# Single changes at a nanobody's interface with a plant enoyl-CoA delta isomerase

The nanobody covers a mostly helical surface on a peroxisomal-like enoyl-CoA delta isomerase 2 from Pentapetalae. This surface comprises the N-terminal helix, a helix near the C terminus and the loop that follows it. None of the binders described here has been made or assayed, and all structures and outcomes are computational predictions.

Target sequence: MSCVEQEYLMSFQKLVGKLLTFHLPTIAVIRGHAVGAGCIFALAHDYRLMSSDHGHIFMNGVNLGMSLTPGIMSILRTKLPISTFQEVVLAGERYSGKGTAAAGIVQATCPGTTLMQEGMKKALEHRARRWNREIYHALKMEMFKTTLQELENGGIGYARM

Starting nanobody: EVQLVESGGGLVQTGGSLRLSCTASGSDIGFYNMGWYRQVPGTQYELVAGITFLDRINYEDSVKGRFTISRDNAKNTLYLQMNSLKPEDTGMYYCAGRRVFSRRLSWGQGTQVTVSS

Folding the sequences together gives this model.
Amino acid sequence: MSCVEQEYLMSFQKLVGKLLTFHLPTIAVIRGHAVGAGCIFALAHDYRLMSSDHGHIFMNGVNLGMSLTPGIMSILRTKLPISTFQEVVLAGERYSGKGTAAAGIVQATCPGTTLMQEGMKKALEHRARRWNREIYHALKMEMFKTTLQELENGGIGYARM
Amino acid sequence: EVQLVESGGGLVQTGGSLRLSCTASGSDIGFYNMGWYRQVPGTQYELVAGITFLDRINYEDSVKGRFTISRDNAKNTLYLQMNSLKPEDTGMYYCAGRRVFSRRLSWGQGTQVTVSS
């Protein structure tokens, strides 16, 4: 992996680590394809809504002979049901339409024509709950403690730091 | 490989304050897990404070509430603000860092902190 590719990967992992613990609810609205980095970015949100009539979500690494970093693997492990996790990682299974909700990848699907409206509706519902930002952040820090550690160390801890 | 140079140590009275700086060159510390270690003569190195590349912070119990670690990625510099200093804080303080995906821990030369009673 080149120096430029490694820096891109580290910058991406920084982005998704910050997103995982964002102090407010986050909703990904998936209007089209969410593949590889796009899949991980979507999974780093708290909630996902996806078009029922367009787009696929999947990891392309196994089909390209590439392995995943421990941090990226941990996001997949944490955010997906175990059976879906296996199919996404080992089989490179591609999901679309209502199958994405059935597989537990997204919380809901709806036609592309209403997708943004449904996304805004969910955002307003979450805002009405008046989340305490400090508590919300602290809960996510604990929920994703292991994943954050994997993102930070690449599987090598703080040993003697 | 990153090169780390500490500064800001010195002699201070009990209850006083010092601010340590660690200036990095050769690499961007924004991709590093960084920390401050100290060594009291005759003892092992102990982690005083750490800050990860995701800005997660941890402190040794004996310094919580008195010390604050921070970093300024634009200046490629790590800081340790030490308040309410005690004689037991006396020691050699080292800046250390490990790049994400690397097993290599890089160390500075150290800066002496001496707290008089």
């Amino acid at each position: 992996m080149s120096c430029v590719e490694q820096e891109y990967l580290m910058s991406f992992q920084k982005l998704v680590g910050k997103l995982l613990t964002f102090h407010l609810p986050t909703i990904a609205v998936i209007r089209g394809h969410a593949v590889g980095a796009g899949c991980i970015f979507a999974l780093a949100h708290d909630y996902r809504l996806m078009s029922s009539d367009h787009g696929h979500i999947f990891m392309n690494g196994v089909n390209l002979g590439m392995s995943l970093t421990p941090g990226i693997m941990s996001i997949l492990r944490t955010k997906l049901p175990i059976s879906t996790f296996q199919e996404v990682v080992l089989a490179g299974e591609r999901y679309s339409g209502k199958g994405t909700a059935a597989a537990g990848i997204v919380q809901a699907t709806c036609p592309g024509t209403t997708l943004m409206q449904e996304g805004m509706k969910k955002a307003l519902e979450h805002r009405a709950r008046r989340w305490n930002r400090e508590i919300y952040h602290a809960l996510k820090m604990e929920m994703f403690k292991t994943t954050l550690q994997e993102l930070e160390n690449g599987g090598i801890g703080y040993a003697r730091m | 490989e990153v090169q780390l140079v500490e500064s800001g140590g010195g002699l201070v009275q009990t209850g006083g304050s010092l601010r340590l700086s660690c200036t990095a060159s050769g690499s961007d510390i924004g991709f590093y897990n960084m920390g401050w270690y100290r060594q009291v003569p005759g003892t092992q190195y102990e982690l005083v404070a750490g800050i990860t590349f995701l800005d997660r912070i941890n402190y040794e119990d004996s310094v919580k509430g008195r010390f604050t670690i921070s970093r300024d990625n634009a200046k490629n510099t790590l800081y340790l603000q030490m308040n309410s200093l005690k004689p037991e804080d006396t020691g050699m303080y080292y800046c250390a860092g490990r790049r994400v995906f690397s097993r290599r821990l890089s160390w500075g030369q150290g800066t002496q902190v001496t707290v008089s009673s």

Residues are numbered sequentially along each chain, without an antibody numbering scheme. Each mutant carries one change in the binder and is compared with the parent sequence, the best design up to that point.

## 1. Arginine 99 to phenylalanine

Changing arginine 99 to phenylalanine in CDR3 gives a mutant about level with the parent sequence by the score. The ring retains the arginine's contact with target Met10 and also reaches Gln6. This extra packing brings no evident benefit, and Arg99 stays.

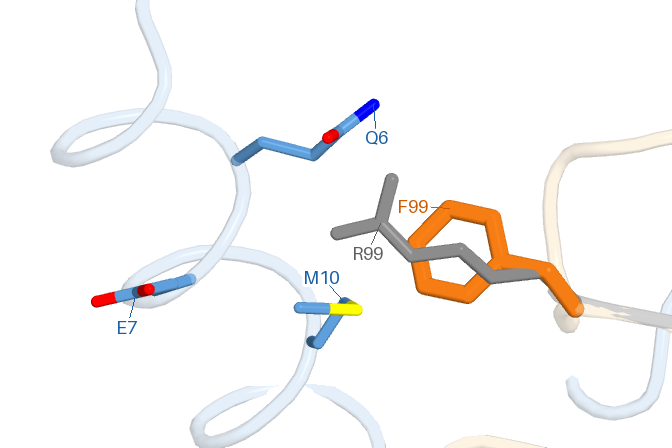
Arginine 99 to phenylalanine near target Gln6, Glu7 and Met10, with the old side chain gray, the new one orange and target residues blue. Throughout, dashed lines are the polar contacts of just the one model drawn; the text follows the consensus of the predictions, so the two can differ.

## 2. Valine 100 to leucine

The CDR3 mutant with valine 100 changed to leucine is superior by the score. Valine lies against target Met10 and Glu152, and leucine adds Asn153 to these. Binder Phe31 also gains contact with target Lys14, and binder Asn33 with Gly155 and Ile156. The longer nonpolar side chain probably fills the space between the target's two segments more completely. Leu100 enters the parent sequence.

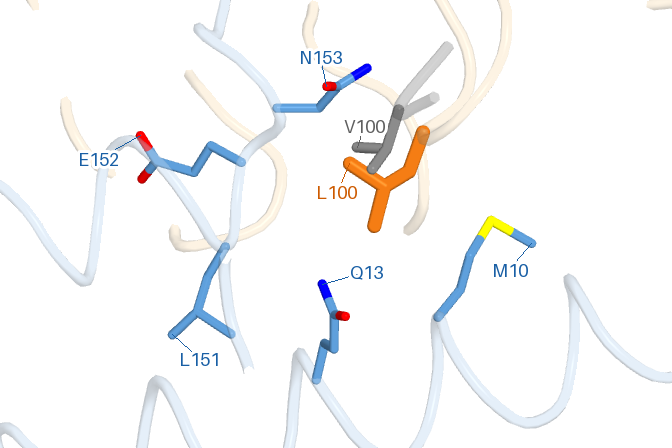
Valine 100 to leucine, with target Met10, Gln13, Leu151, Glu152 and Asn153.

## 3. Glycine 30 to aspartate

In CDR1, changing glycine 30 to aspartate is superior by the score. Either residue hydrogen-bonds to target Lys14 through its backbone, so the direct contact does not explain the gain. Elsewhere, binder Arg99 forms a salt bridge with target Glu7, and binder Phe101 meets Gln13. Binder Arg71 sits near target Lys14 in this mutant, and an added negative charge may ease their repulsion. Asp30 is carried forward.

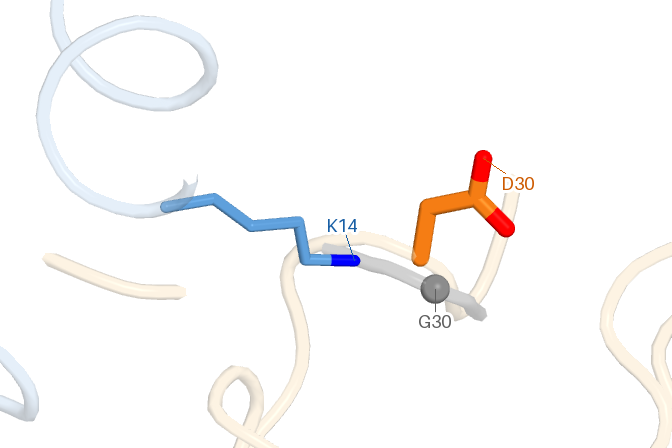
Glycine 30 to aspartate beside target Lys14.

## 4. Leucine 54 to glutamate

Changing leucine 54 to glutamate in CDR2 is far inferior by the score. Leucine rests against target Lys14, Gly17 and Glu152, and its backbone hydrogen-bonds to Lys18. The mutant cannot be placed reliably on the target. Despite the nearby lysines, a carboxylate may be poorly suited to close packing against a helix, particularly beside the acidic Glu152. Leu54 is kept.

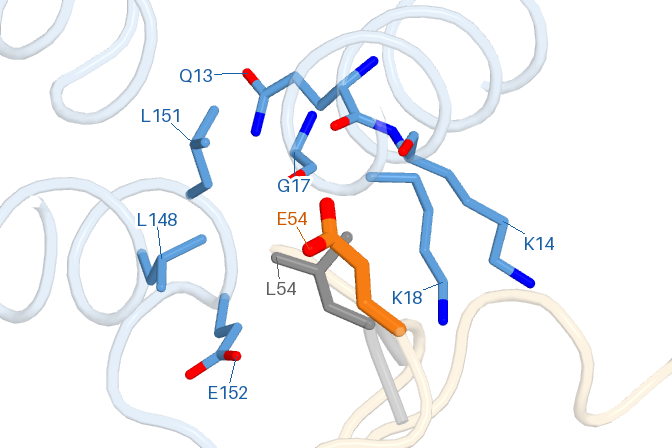
Leucine 54 to glutamate, overlaid on the parent's pose, with target Lys14, Gly17, Lys18 and Glu152.

## 5. Phenylalanine 101 to leucine

By the score, the CDR3 change of phenylalanine 101 to leucine is far inferior. Phenylalanine touches target Leu9, Met10, Gln13 and Thr69, with a backbone hydrogen bond to Asn153. Leucine retains only Leu9 and Met10, while binder Arg98 and Leu100 also lose interactions with Asn153. Hydrophobicity alone seems insufficient here, and the parent sequence keeps its ring.

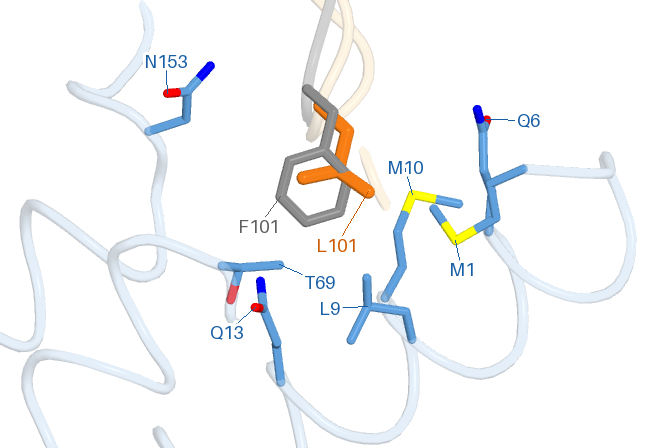
Phenylalanine 101 to leucine among target Leu9, Met10, Gln13, Thr69 and Asn153.

## 6. Arginine 56 to phenylalanine

Arginine 56 to phenylalanine, a CDR2 change, yields a far inferior mutant by the score. Arginine lies along target Met141, Leu148 and Glu152 and forms a salt bridge with the last. Phenylalanine preserves the hydrophobic contacts but loses Glu152, and binder Leu54 moves off target Lys14 and Gly17. The site appears to need both arginine's aliphatic stem and its charged tip, and Arg56 remains.

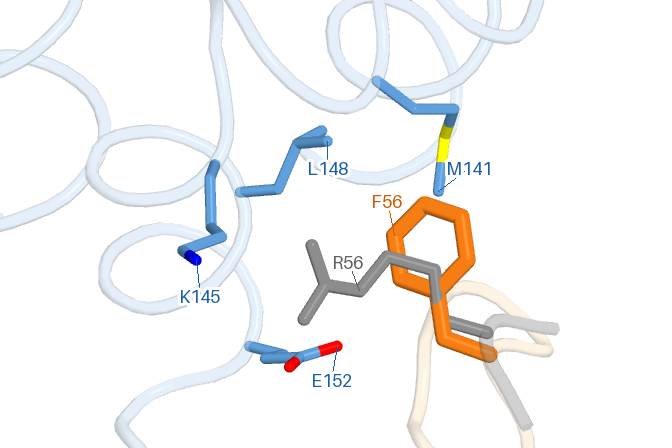
Arginine 56 to phenylalanine, with target Met141, Lys145, Leu148 and Glu152.

## 7. Phenylalanine 101 to aspartate

With phenylalanine 101 changed to aspartate, the mutant is far inferior by the score. Of the ring's target partners, only Met10 remains. The binder shifts, and its Asn33 and framework Leu47 lose contact with target Ile156. A short, charged side chain presumably cannot replace a broad nonpolar face, and the change is discarded.

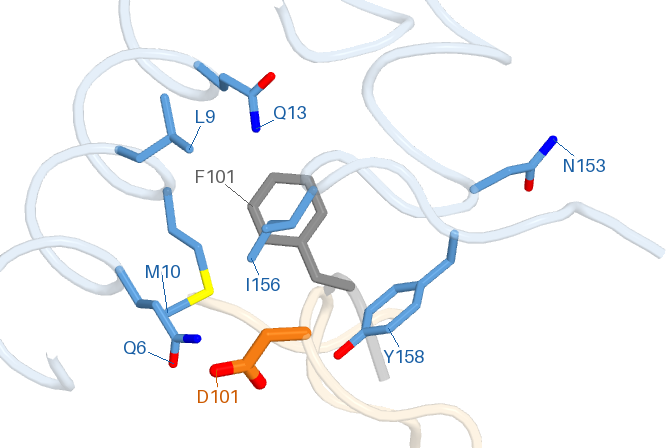
Phenylalanine 101 to aspartate near target Leu9, Met10, Gln13 and Asn153.

## 8. Threonine 52 to tyrosine

Changing threonine 52 to tyrosine in CDR2 proves far inferior by the score. Threonine both touches target Glu152 and hydrogen-bonds to it. Tyrosine still touches Glu152 and extends to Met161, but the hydrogen bond disappears, as do those from binder Arg98 and Phe101 to target Asn153. The ring probably carries its hydroxyl too far out to substitute. Thr52 is retained.

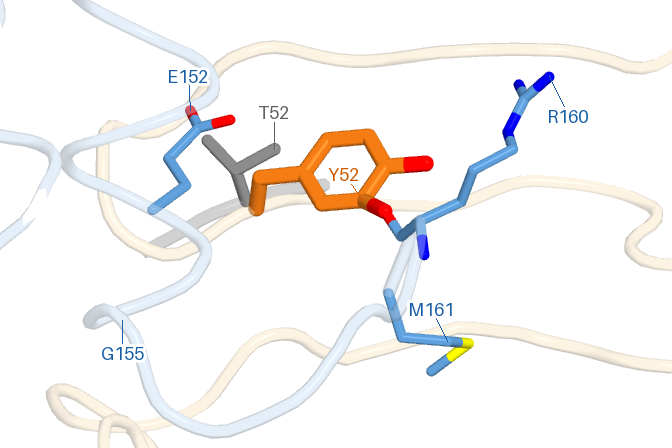
Threonine 52 to tyrosine, with target Glu152, Gly155, Arg160 and Met161.

## 9. Leucine 100 to asparagine

The mutant carrying leucine 100 to asparagine is far inferior by the score. Asparagine keeps the contact with target Met10 but trades packing on Glu152 and Asn153 for hydrogen bonds to Gln13 and the backbone of Leu151 and Glu152. Binder Asn33 and Leu47 also lose target Ile156. The new bonds may not repay the cost of removing an amide from water, and Leu100 stays.

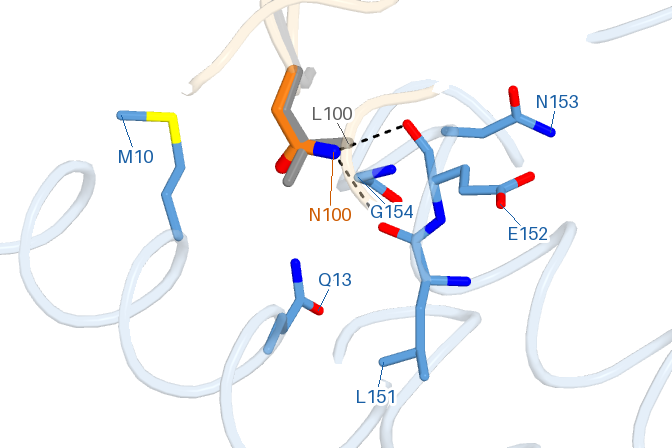
Leucine 100 to asparagine among target Met10, Gln13, Leu151, Glu152 and Asn153.

## 10. Threonine 52 to isoleucine

Threonine 52 to isoleucine is a far inferior change by the score, and no dependable pose emerges. Isoleucine shares threonine's branching but is larger and has no hydroxyl to offer target Glu152. Together with the tyrosine mutant, this suggests a need for a small hydrogen-bond donor, although size and polarity are not separated. The parent sequence is unchanged.

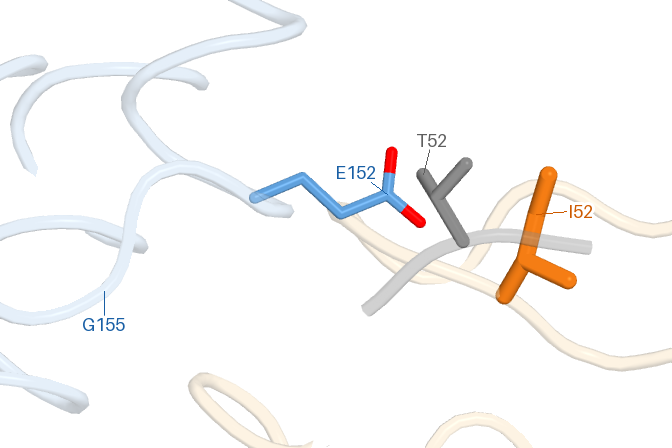
Threonine 52 to isoleucine beside target Glu152 and Gly155.

## 11. Glycine 97 to asparagine

At the start of CDR3, changing glycine 97 to asparagine is far inferior by the score. Glycine only grazes target Ile156, and asparagine makes no consistent contact with the target. The pose shifts, however, drawing binder Asn33 and Leu47 away from Ile156. Glycine may provide clearance or a backbone conformation that the loop needs, and it is kept.

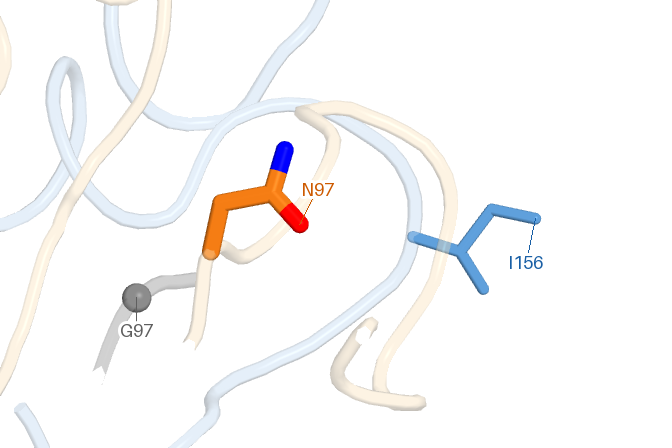
Glycine 97 to asparagine near target Ile156.

## 12. Arginine 99 to lysine

Changing arginine 99 to lysine leaves the mutant comparable to the parent sequence by the score. Lysine maintains the packing on target Met10 but gives up the salt bridge with Glu7, which therefore seems to contribute little. All the residues tried here share the Met10 contact. Arg99 remains in place.

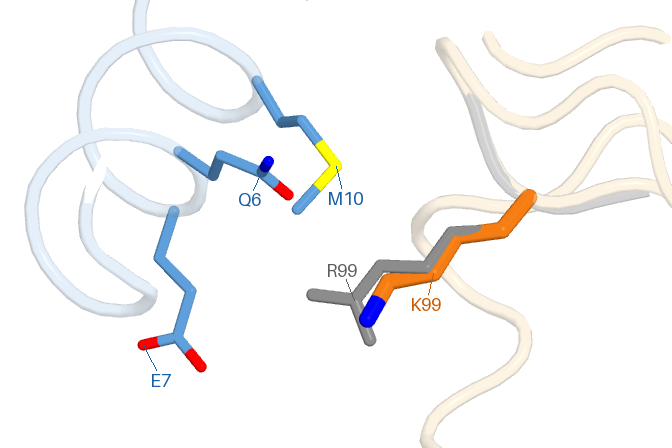
Arginine 99 to lysine, with target Gln6, Glu7 and Met10.

## 13. Phenylalanine 101 to glycine

The change of phenylalanine 101 to glycine is far inferior by the score. With no side chain to span target Leu9, Met10, Gln13 and Thr69, the model finds no convincing placement for the binder. The leucine, aspartate and glycine mutants together suggest that the ring anchors CDR3, and Phe101 stays.

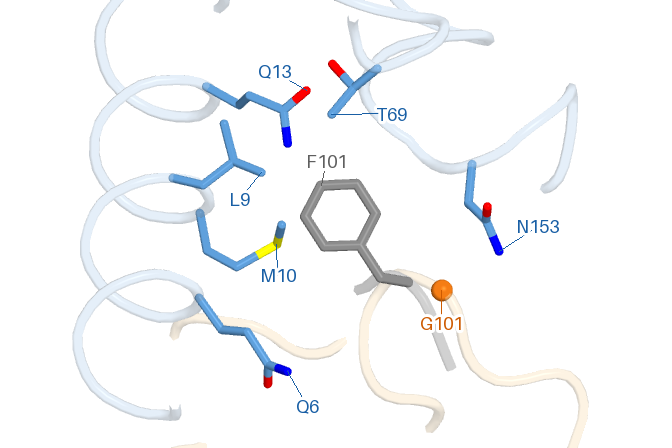
Phenylalanine 101 to glycine among target Leu9, Met10, Gln13 and Thr69.

## 14. Arginine 98 to leucine

Arginine 98 to leucine, in CDR3, is inferior by the score. Arginine hydrogen-bonds to the target backbone at Glu152, Asn153 and Gly155 and to the Asn153 side chain, and it lies against Tyr158. Leucine merely brushes Gly155 and Ile156, and binder Phe101 loses its bond to Asn153. The loop's exposed carbonyls probably favor a long donor side chain, and Arg98 is retained.

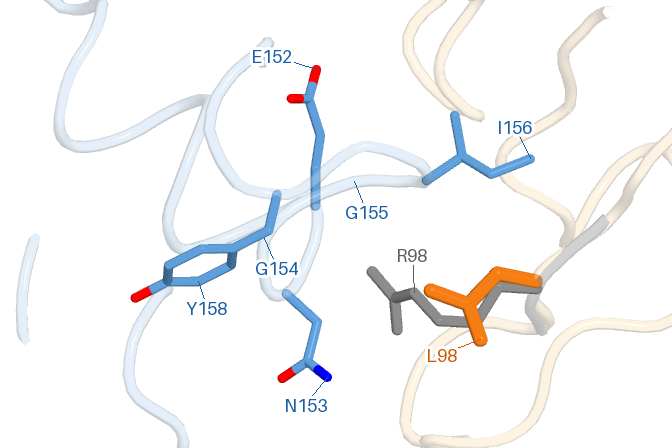
Arginine 98 to leucine, with target Glu152, Asn153, Gly155, Ile156 and Tyr158.

## 15. Leucine 54 to tyrosine

By the score, changing leucine 54 to tyrosine is far inferior. The leucine's fit against target Lys14, Gly17 and Glu152 gives way to an unresolved pose. The shallow space over Gly17 may be too tight for a ring. Given the glutamate result, the site seems to prefer a compact aliphatic residue, and Leu54 remains.

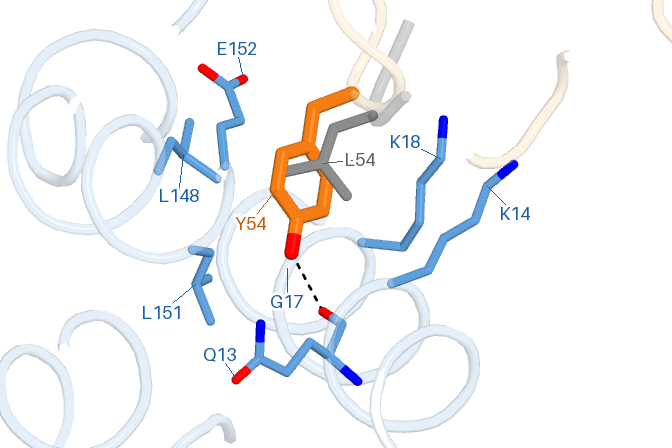
Leucine 54 to tyrosine near target Lys14, Gly17, Lys18 and Glu152.

## 16. Arginine 103 to lysine

The CDR3 mutant with arginine 103 changed to lysine is roughly equivalent to the parent sequence by the score. Arginine rests on target Tyr158 and Arg160, whereas lysine has no lasting contact. Binder Asn33 gains a hydrogen bond to the target's Gly155 backbone, and the binder's Phe53 backbone gains one to Lys14. The arginine's contacts may be dispensable or offset by these bonds. The change is not adopted.

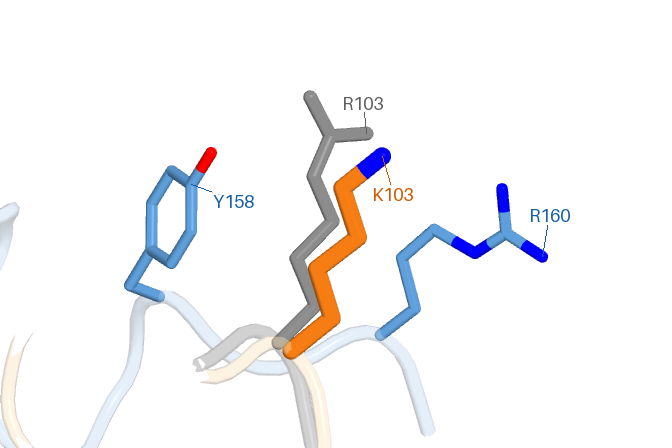
Arginine 103 to lysine beside target Tyr158 and Arg160.

## The best design and what the target favors

The best design combines valine 100 to leucine with glycine 30 to aspartate. It is far superior to the starting nanobody by the score, and its interface is predicted with moderate confidence.

Final nanobody: EVQLVESGGGLVQTGGSLRLSCTASGSDIDFYNMGWYRQVPGTQYELVAGITFLDRINYEDSVKGRFTISRDNAKNTLYLQMNSLKPEDTGMYYCAGRRLFSRRLSWGQGTQVTVSS

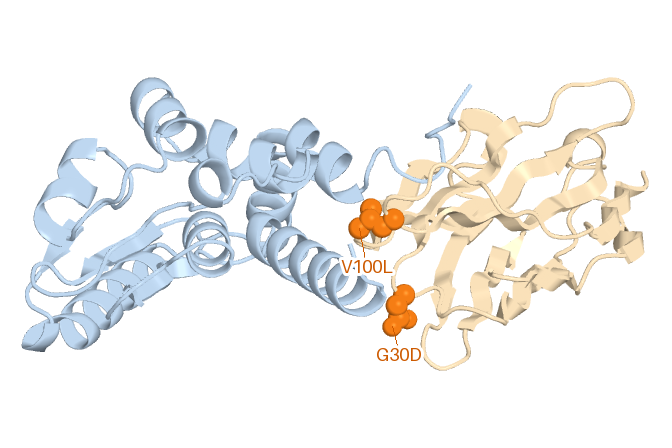
The whole final complex, with the target pale blue, the binder pale orange and the side chains that differ from the start as orange spheres.

The predictions favor nonpolar packing around target Met10, supplied by an aromatic ring at binder position 101 and leucine at 100. Around target Glu152, they favor a small hydroxyl residue at binder position 52 and a long cation at 56, with arginine at 98 bonding to the adjoining loop. On the binder, position 54 suits a compact aliphatic side chain against target Gly17, position 97 suits glycine, and position 30 suits aspartate over glycine. Positions 99 and 103 tolerate the changes tried.

The changes predicted to be unfavorable are polar side chains at binder positions 54, 100 and 101, added bulk at 52, 54 and 97, a smaller residue at 101, and nonpolar replacements for the arginines at 56 and 98.